Interviewer: The target is large ribosomal subunit protein uL5 from Lactococcus lactis subsp. cremoris: MTNRLKEKYTNEVVPALTEQFNYTSIMAVPKVDKIVINMGVGDAVNNSKNLDKAVAELALISGQKPLITKAKKSVAAFRLREGMPIGAKVTLRGERMFEFLDKLVTVSLPRVRDFHGVSNKAFDGRGNYTLGVKEQLIFPEINYDDVDKVRGMDIVIVTTANTDEESRELLAKLGMPFAK

The starting nanobody, numbered sequentially, is: EVQLVESGGGVVQPGRSLRLSCAASGFTFSAFSMHWVRQAPGKGLEWIGNIRVSGSTYYNPSLKSLVTISRDDSTNTLYLQMNSLRAEDTAIYYCARDKAPGLDFGGDIVNLDSWGKGTLVTVSS

Here is the predicted structure of the unmutated complex.
Amino acid sequence: MTNRLKEKYTNEVVPALTEQFNYTSIMAVPKVDKIVINMGVGDAVNNSKNLDKAVAELALISGQKPLITKAKKSVAAFRLREGMPIGAKVTLRGERMFEFLDKLVTVSLPRVRDFHGVSNKAFDGRGNYTLGVKEQLIFPEINYDDVDKVRGMDIVIVTTANTDEESRELLAKLGMPFAK
Amino acid sequence: EVQLVESGGGVVQPGRSLRLSCAASGFTFSAFSMHWVRQAPGKGLEWIGNIRVSGSTYYNPSLKSLVTISRDDSTNTLYLQMNSLRAEDTAIYYCARDKAPGLDFGGDIVNLDSWGKGTLVTVSS
């Protein structure tokens, strides 16, 4: 069973990018590699219920069990203890990645109040794109009546593009609604 | 070139509040998590907290009730609000950019790749 965006990528996006950028090999054509979704939970250490609810919401949104993100040990300088829970994350690849991306661009982003597009400048210089979502409520899996707290999340779309320009065109052709 | 410029430091009396600013340029500010770190005279660096792209914040537990971090992506400015300042809050305060988003996004709090030169806050009567 083939996802709509995966078919669009193969049949429409790859040929269009190849012509636009003159790629000589299909292996050179940029693709979406993975999507990382991160929910930071600022009081996770002191309120395990807040973390549990964030994990549950992220699982609903992504269709995959999140990992608890924990502070990595730092050499003394930051006084942050190794293993302190700081949030939850999930990494989506393959079909789940395309399903999430399709839902994000066609269902969730249009729900944003006064939506005028997402930033066309939020690339890291290496073709990766970061989108901040302020309210989990834009996702259809989240029932308004069940929300205890508005939670934001960071969505990173990791691509194999070598430049931000190539990545921007890739995402635009996949339906990312960039602002003018 | 990435530039981070802190401002708003100075001499303040104990018990007062102070707001520090960090002006960012040379990168897409809205795509990066940002941090505040301080260094008291003769001591090591102490992490204050961060603010993520979504606006979510995480604080050093020992400072959580005393500080608030915010950001304004329209002006590329990071803020640190400090309340009820004490003599031990005397330090150089730095803003710093987290490593670019990727495989370790949000889980690598201590991997700071760009720093400002700092602004001195002195709490004394």

Designer: Every structure and binding outcome here is a computed prediction, not a measurement.

Interviewer: What happens with tyrosine in place of the binder's Ala31 and histidine in place of its Tyr58?

Designer: The pair is predicted to weaken binding, so the starting design remains the parent. Neither version settles convincingly on the target, leaving these CDR1 and CDR2 swaps unexplained.

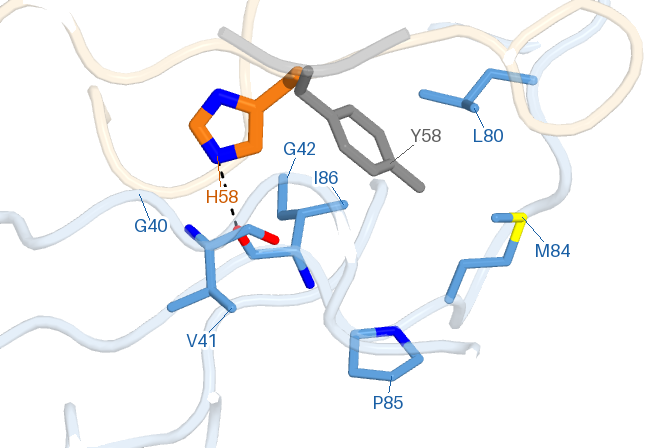
Histidine (orange) in place of Tyr58 (gray), with target residues in blue, including Gly40, Val41 and Ile86. Dashes in these pictures mark polar contacts in a single prediction; only those that persist from model to model count as bonds in the text.

Interviewer: And glutamine in place of Pro101, with glutamate in place of Leu103?

Designer: Making CDR3 more polar here brings no predicted change and still no reliable placement. Neither swap is kept.

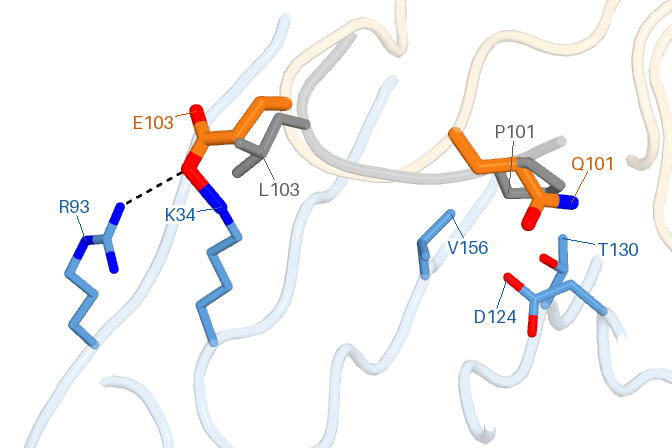
Glutamine and glutamate in place of Pro101 and Leu103, near target Asp124 and Val156.

Interviewer: What about phenylalanine in place of Gly107?

Designer: That is a predicted gain, and the variant becomes the parent. The binder now has a defined position, with the new CDR3 ring against target Ile86. It probably supplies a hydrophobic anchor that glycine cannot.

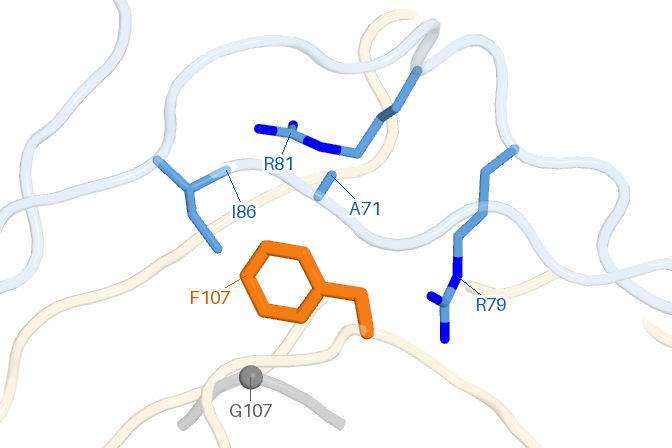
Phenylalanine in place of Gly107, near target Ile86, with the old binder overlaid on the new pose.

Interviewer: Tyrosine in place of Arg52, with aspartate in place of Phe105?

Designer: Together they are predicted to boost binding, and both carry forward. In CDR2, Arg52 only grazes target Asp154, whereas tyrosine rests on target Gly40. Position 105 trades packing against target Asn38, Thr69 and Ile86 for a salt bridge to target Lys89. The binder also shifts, pairing the backbone of framework Trp47 with that of target Phe78. Neither swap can take sole credit.

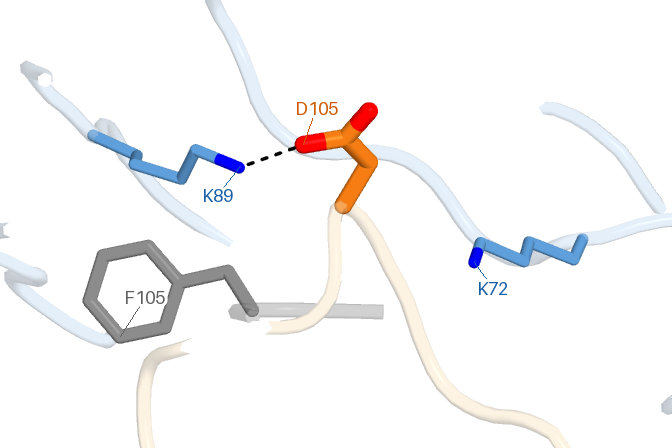
Aspartate in place of Phe105, near target Lys72 and Lys89, with the old binder overlaid on the new pose.

Interviewer: How about arginine in place of Gly102 and tryptophan in place of Leu103?

Designer: They are predicted to be harmless, but the parent stays. Tryptophan meets target Val156 just as leucine does. Arginine replaces glycine's faint contacts with a positive charge near target Arg126, an unpromising neighbor.

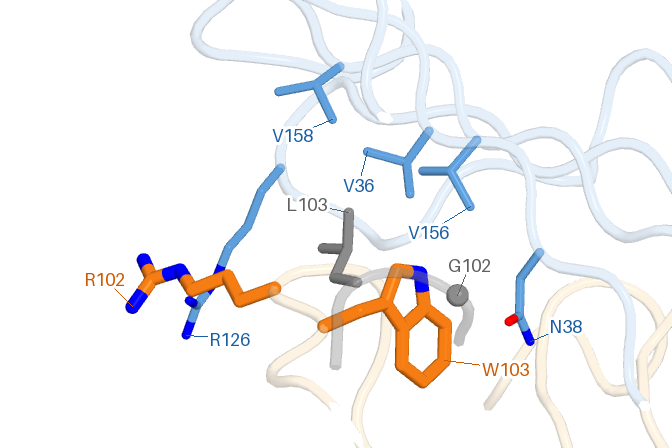
Arginine and tryptophan in place of Gly102 and Leu103, near target Arg126 and Val156.

Interviewer: Serine in place of Thr28, with tryptophan in place of Leu112?

Designer: A large predicted gain makes this the parent. In CDR1, serine keeps threonine's hydrogen bond to the backbone of target Lys121, with less packing. In CDR3, tryptophan inherits leucine's contact with target Phe78, and binder Ile109 gains packing and a hydrogen bond with target Ser74. A broad ring plausibly suits Phe78 better, though this variant doesn't separate the swaps.

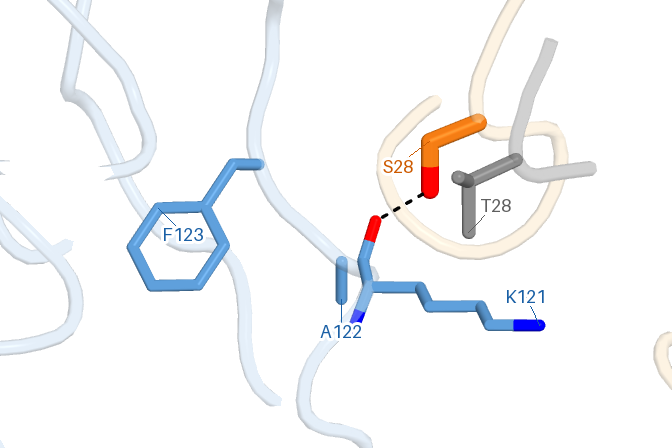
Serine in place of Thr28, near target Lys121, Ala122 and Phe123.

Interviewer: What does threonine in place of Tyr58 do?

Designer: Predicted binding holds steady, and the swap is not kept. Threonine still reaches target Gly42 and Ile86, but loses target Val41 and a hydrogen bond to the backbone of target Pro85. New framework contacts may compensate.

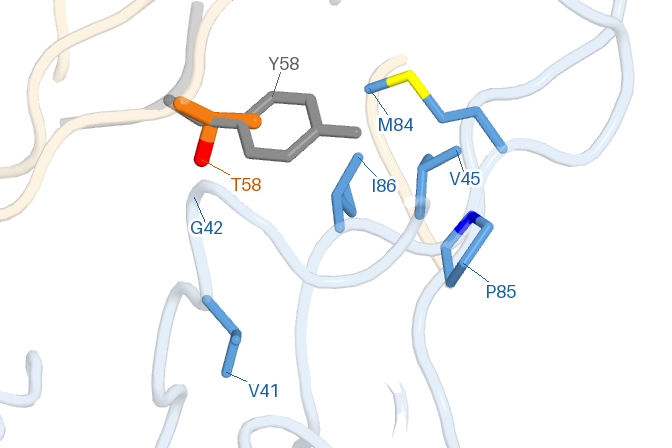
Threonine in place of Tyr58, near target Gly42, Pro85 and Ile86.

Interviewer: And asparagine in place of Tyr52?

Designer: It is predicted to diminish binding sharply. Asparagine lies against target Asp154 instead of Gly40, and binder Ser54 loses a hydrogen bond to that aspartate. Glycine leaves its backbone exposed, which a flat ring probably covers better than a short amide.

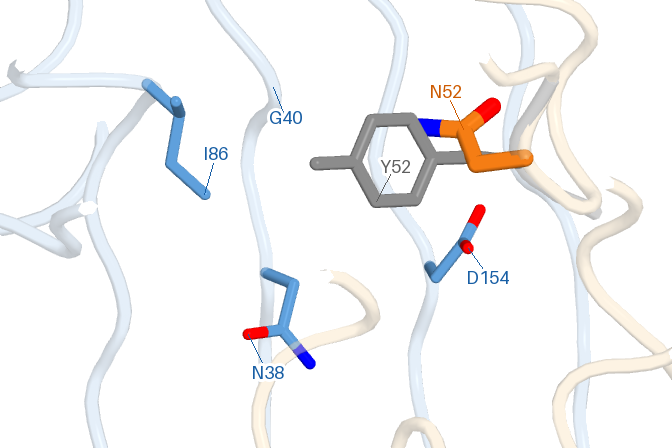
Asparagine in place of Tyr52, near target Gly40 and Asp154.

Interviewer: Tryptophan in place of Ser54?

Designer: That brings a large predicted loss. Tryptophan keeps serine's contacts with target Gly132, Gly152, Met153 and Asp154, but neighboring binder Val53 loses its packing and backbone hydrogen bond with that aspartate. The bulk may unseat this part of CDR2.

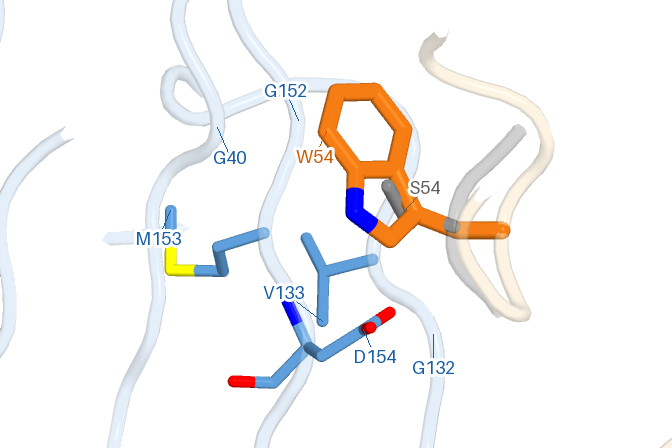
Tryptophan in place of Ser54, near target Gly132, Gly152 and Asp154.

Interviewer: What about phenylalanine in place of Tyr52?

Designer: This is predicted to be harmless, though tyrosine stays. Phenylalanine also covers target Gly40, suggesting that the ring matters more than the hydroxyl.

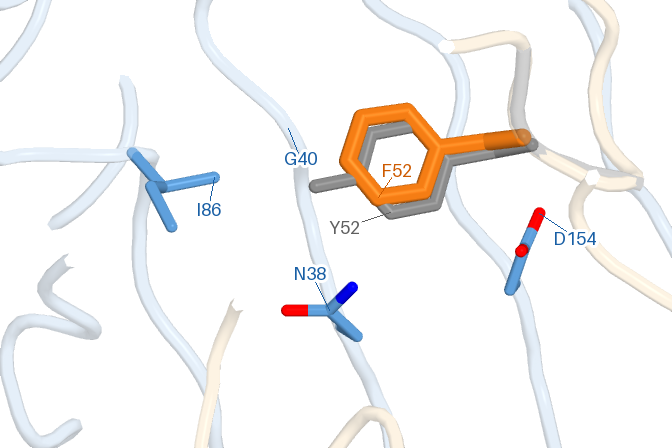
Phenylalanine in place of Tyr52, near target Asn38 and Gly40.

Interviewer: Asparagine in place of Tyr58?

Designer: Predicted binding is about the same, so the parent stands. Asparagine retains contact with target Gly42 and Ile86, and hydrogen-bonds to the target backbone at Gly42 instead of Pro85. As with threonine, the ring appears dispensable here.

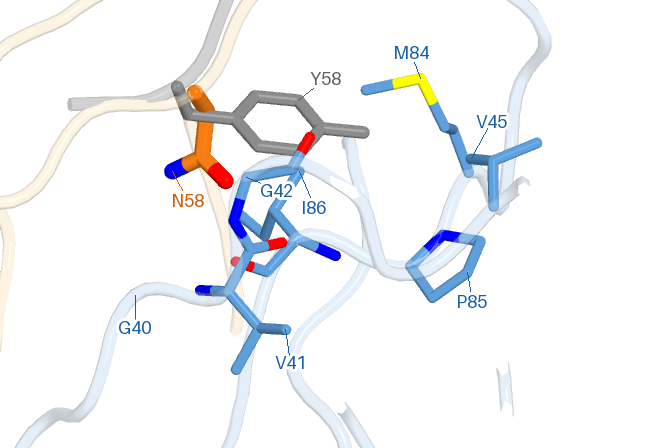
Asparagine in place of Tyr58, near target Gly42, Pro85 and Ile86.

Interviewer: How do serine in place of Asp105 and leucine in place of Trp112 fare?

Designer: They are predicted to be harmful. Serine gives up the salt bridge to target Lys89 and a backbone hydrogen bond with target Lys70. Leucine still touches target Phe78, but framework Val37 and Leu45 no longer do. Either swap could be responsible.

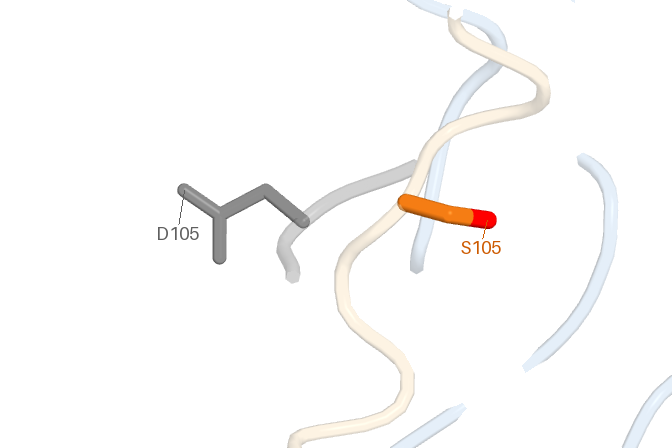
Serine in place of Asp105, with the old binder overlaid on the new pose and no target residue close enough to draw.

Interviewer: And isoleucine in place of Trp112, alone?

Designer: It is predicted to weaken binding. Isoleucine finds no consistent partner, and target Phe78 also loses its contact with binder Val37 and its backbone bond with binder Trp47. Tryptophan seems to hold this cluster together.

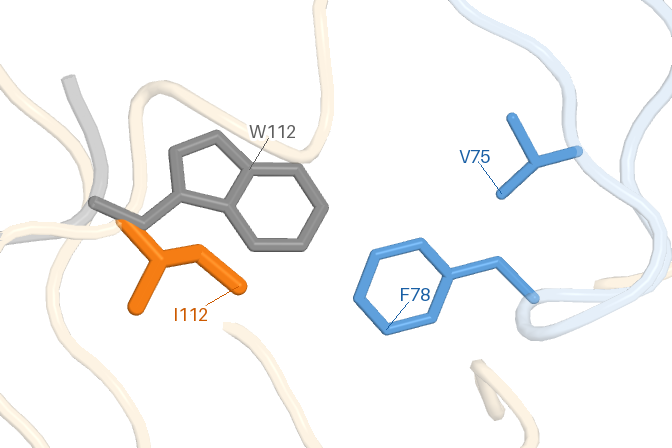
Isoleucine in place of Trp112, near target Val75 and Phe78.

Interviewer: Valine in place of Ser30, with glutamine in place of Gly106?

Designer: The prediction is neutral, and neither is kept. Both original residues merely brush the target. Valine settles against target Lys121 and Ala122, while glutamine packs and pairs backbones with target Lys72. Binder Ile109 loses target Ser74, however, perhaps offsetting those additions.

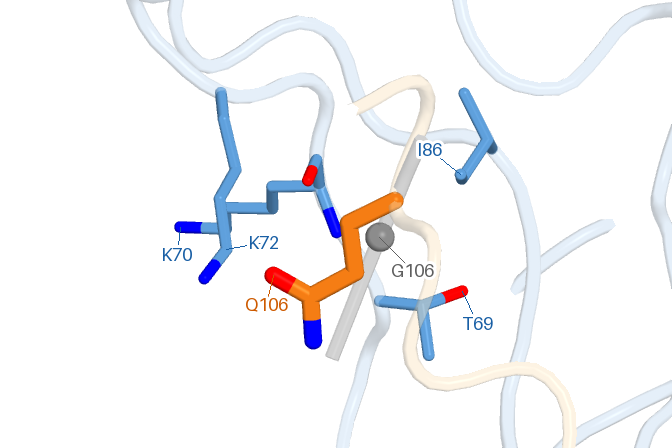
Glutamine in place of Gly106, near target Lys70 and Lys72.

Interviewer: What about arginine in place of Tyr52 and glutamate in place of Asp105?

Designer: The predicted loss is large. Arginine still touches target Gly40 and hydrogen-bonds to target Asn38. Glutamate loses target Lys70 and Lys89 and sits near target Asp154, where like charges may repel. Charge placement could matter, but the missing ring could too.

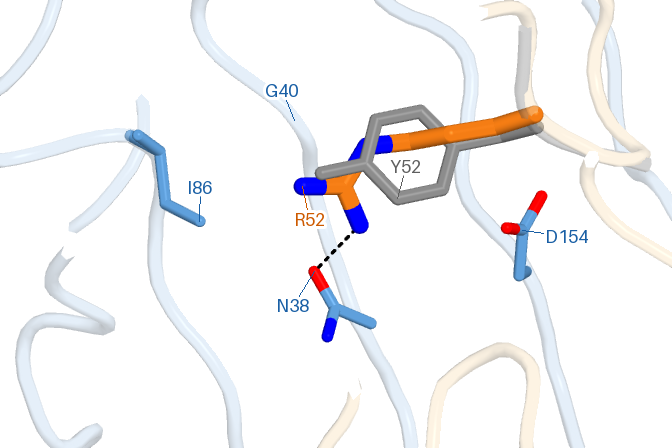
Arginine in place of Tyr52, near target Asn38, Gly40 and Asp154.

Interviewer: Valine in place of Phe107?

Designer: It is predicted to weaken binding greatly. Local contacts don't explain it, since valine keeps the backbone bond with target Lys72 and the packing against target Val75 and Ile86. Binder Val37 and Trp115 do lose target Phe78, so the larger ring may help seat the wider interface.

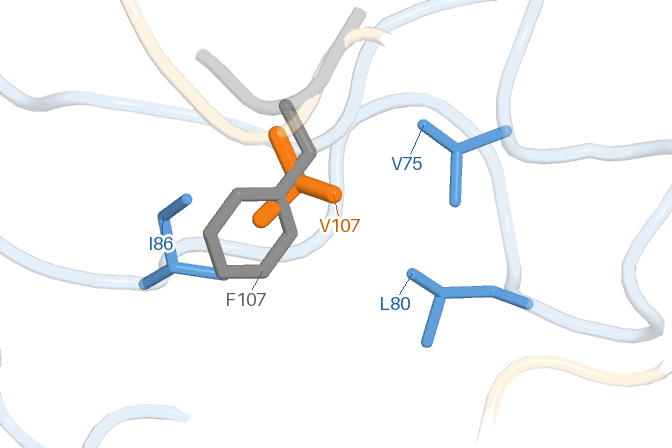
Valine in place of Phe107, near target Val75, Leu80 and Ile86.

Interviewer: And alanine in place of Asp105 alongside valine in place of Phe107?

Designer: That is also predicted to be very harmful. Alanine loses the bonds to target Lys70 and Lys89, valine no longer reaches target Val75, and binder Tyr52 leaves target Gly40. Valine alone is already costly, so alanine's share is unclear.

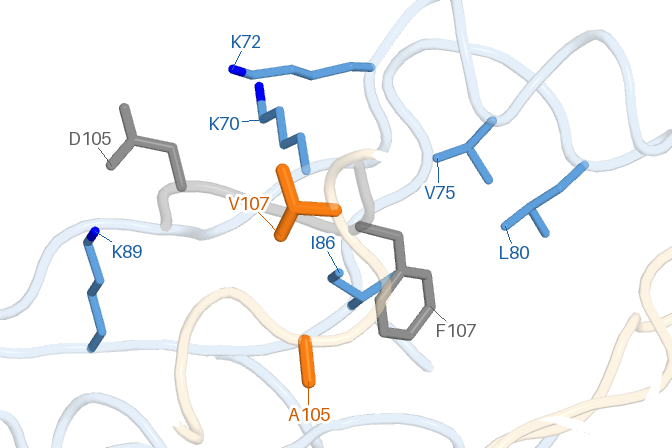
Alanine and valine in place of Asp105 and Phe107, near target Lys70, Val75 and Lys89.

Interviewer: Methionine in place of Tyr52, with leucine in place of Trp112?

Designer: This variant is a predicted loss. Methionine lies against target Asn38 and Asp154 rather than Gly40, and leucine scarcely reaches target Phe78. Hydrophobicity alone may not replace these rings, though their effects are mixed here.

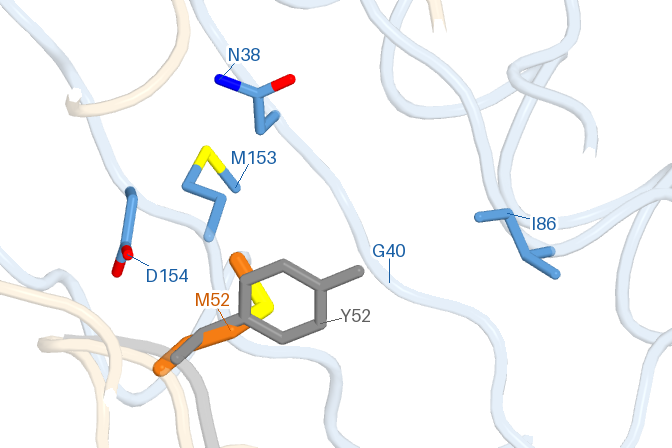
Methionine in place of Tyr52, near target Asn38, Gly40 and Asp154.

Interviewer: How about serine in place of Ala31 and leucine in place of Gly106?

Designer: They are predicted to diminish binding severely. Serine keeps target Ala122 but loses Phe123. Leucine reaches target Asn38, away from glycine's light contacts around target Lys72. CDR3 may rearrange, but glutamine was tolerated at 106 in another pair, and neither swap can be singled out.

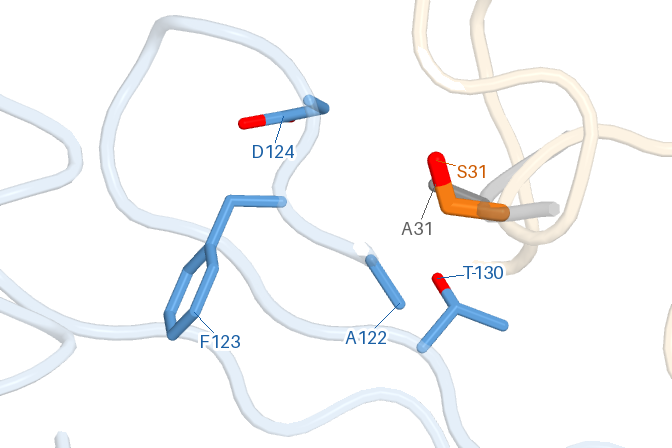
Serine in place of Ala31, near target Ala122 and Phe123.

Interviewer: Which design comes out best?

Designer: The predictions favor the parent carrying Ser28, Tyr52, Asp105, Phe107 and Trp112, a large predicted gain over the start, with a confidently modelled interface: EVQLVESGGGVVQPGRSLRLSCAASGFSFSAFSMHWVRQAPGKGLEWIGNIYVSGSTYYNPSLKSLVTISRDDSTNTLYLQMNSLRAEDTAIYYCARDKAPGLDDGFDIVNWDSWGKGTLVTVSS

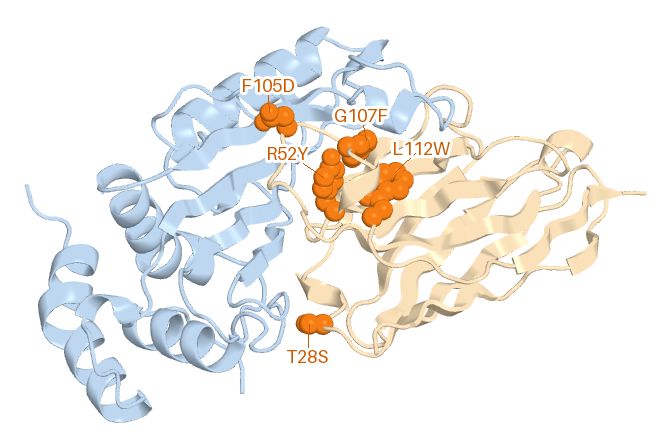
The final complex, with the target pale blue, the binder pale orange and changed side chains as orange spheres.

Interviewer: So what does this target want from a binder?

Designer: The predictions favor aromatic side chains at three binder positions: tyrosine or phenylalanine at 52 over target Gly40, phenylalanine at 107 against target Val75 and Ile86, and tryptophan at 112, joining the framework around target Phe78. They also favor a small serine at 54 beside target Asp154, and probably aspartate at 105 facing target Lys89, though that position never changes alone.

Binder position 58 tolerates smaller polar residues, and extra bulk at 102 and 103 shows no benefit. For predicted binding, the things to avoid are crowding position 54 and trading the rings at 52, 107 or 112 for smaller side chains.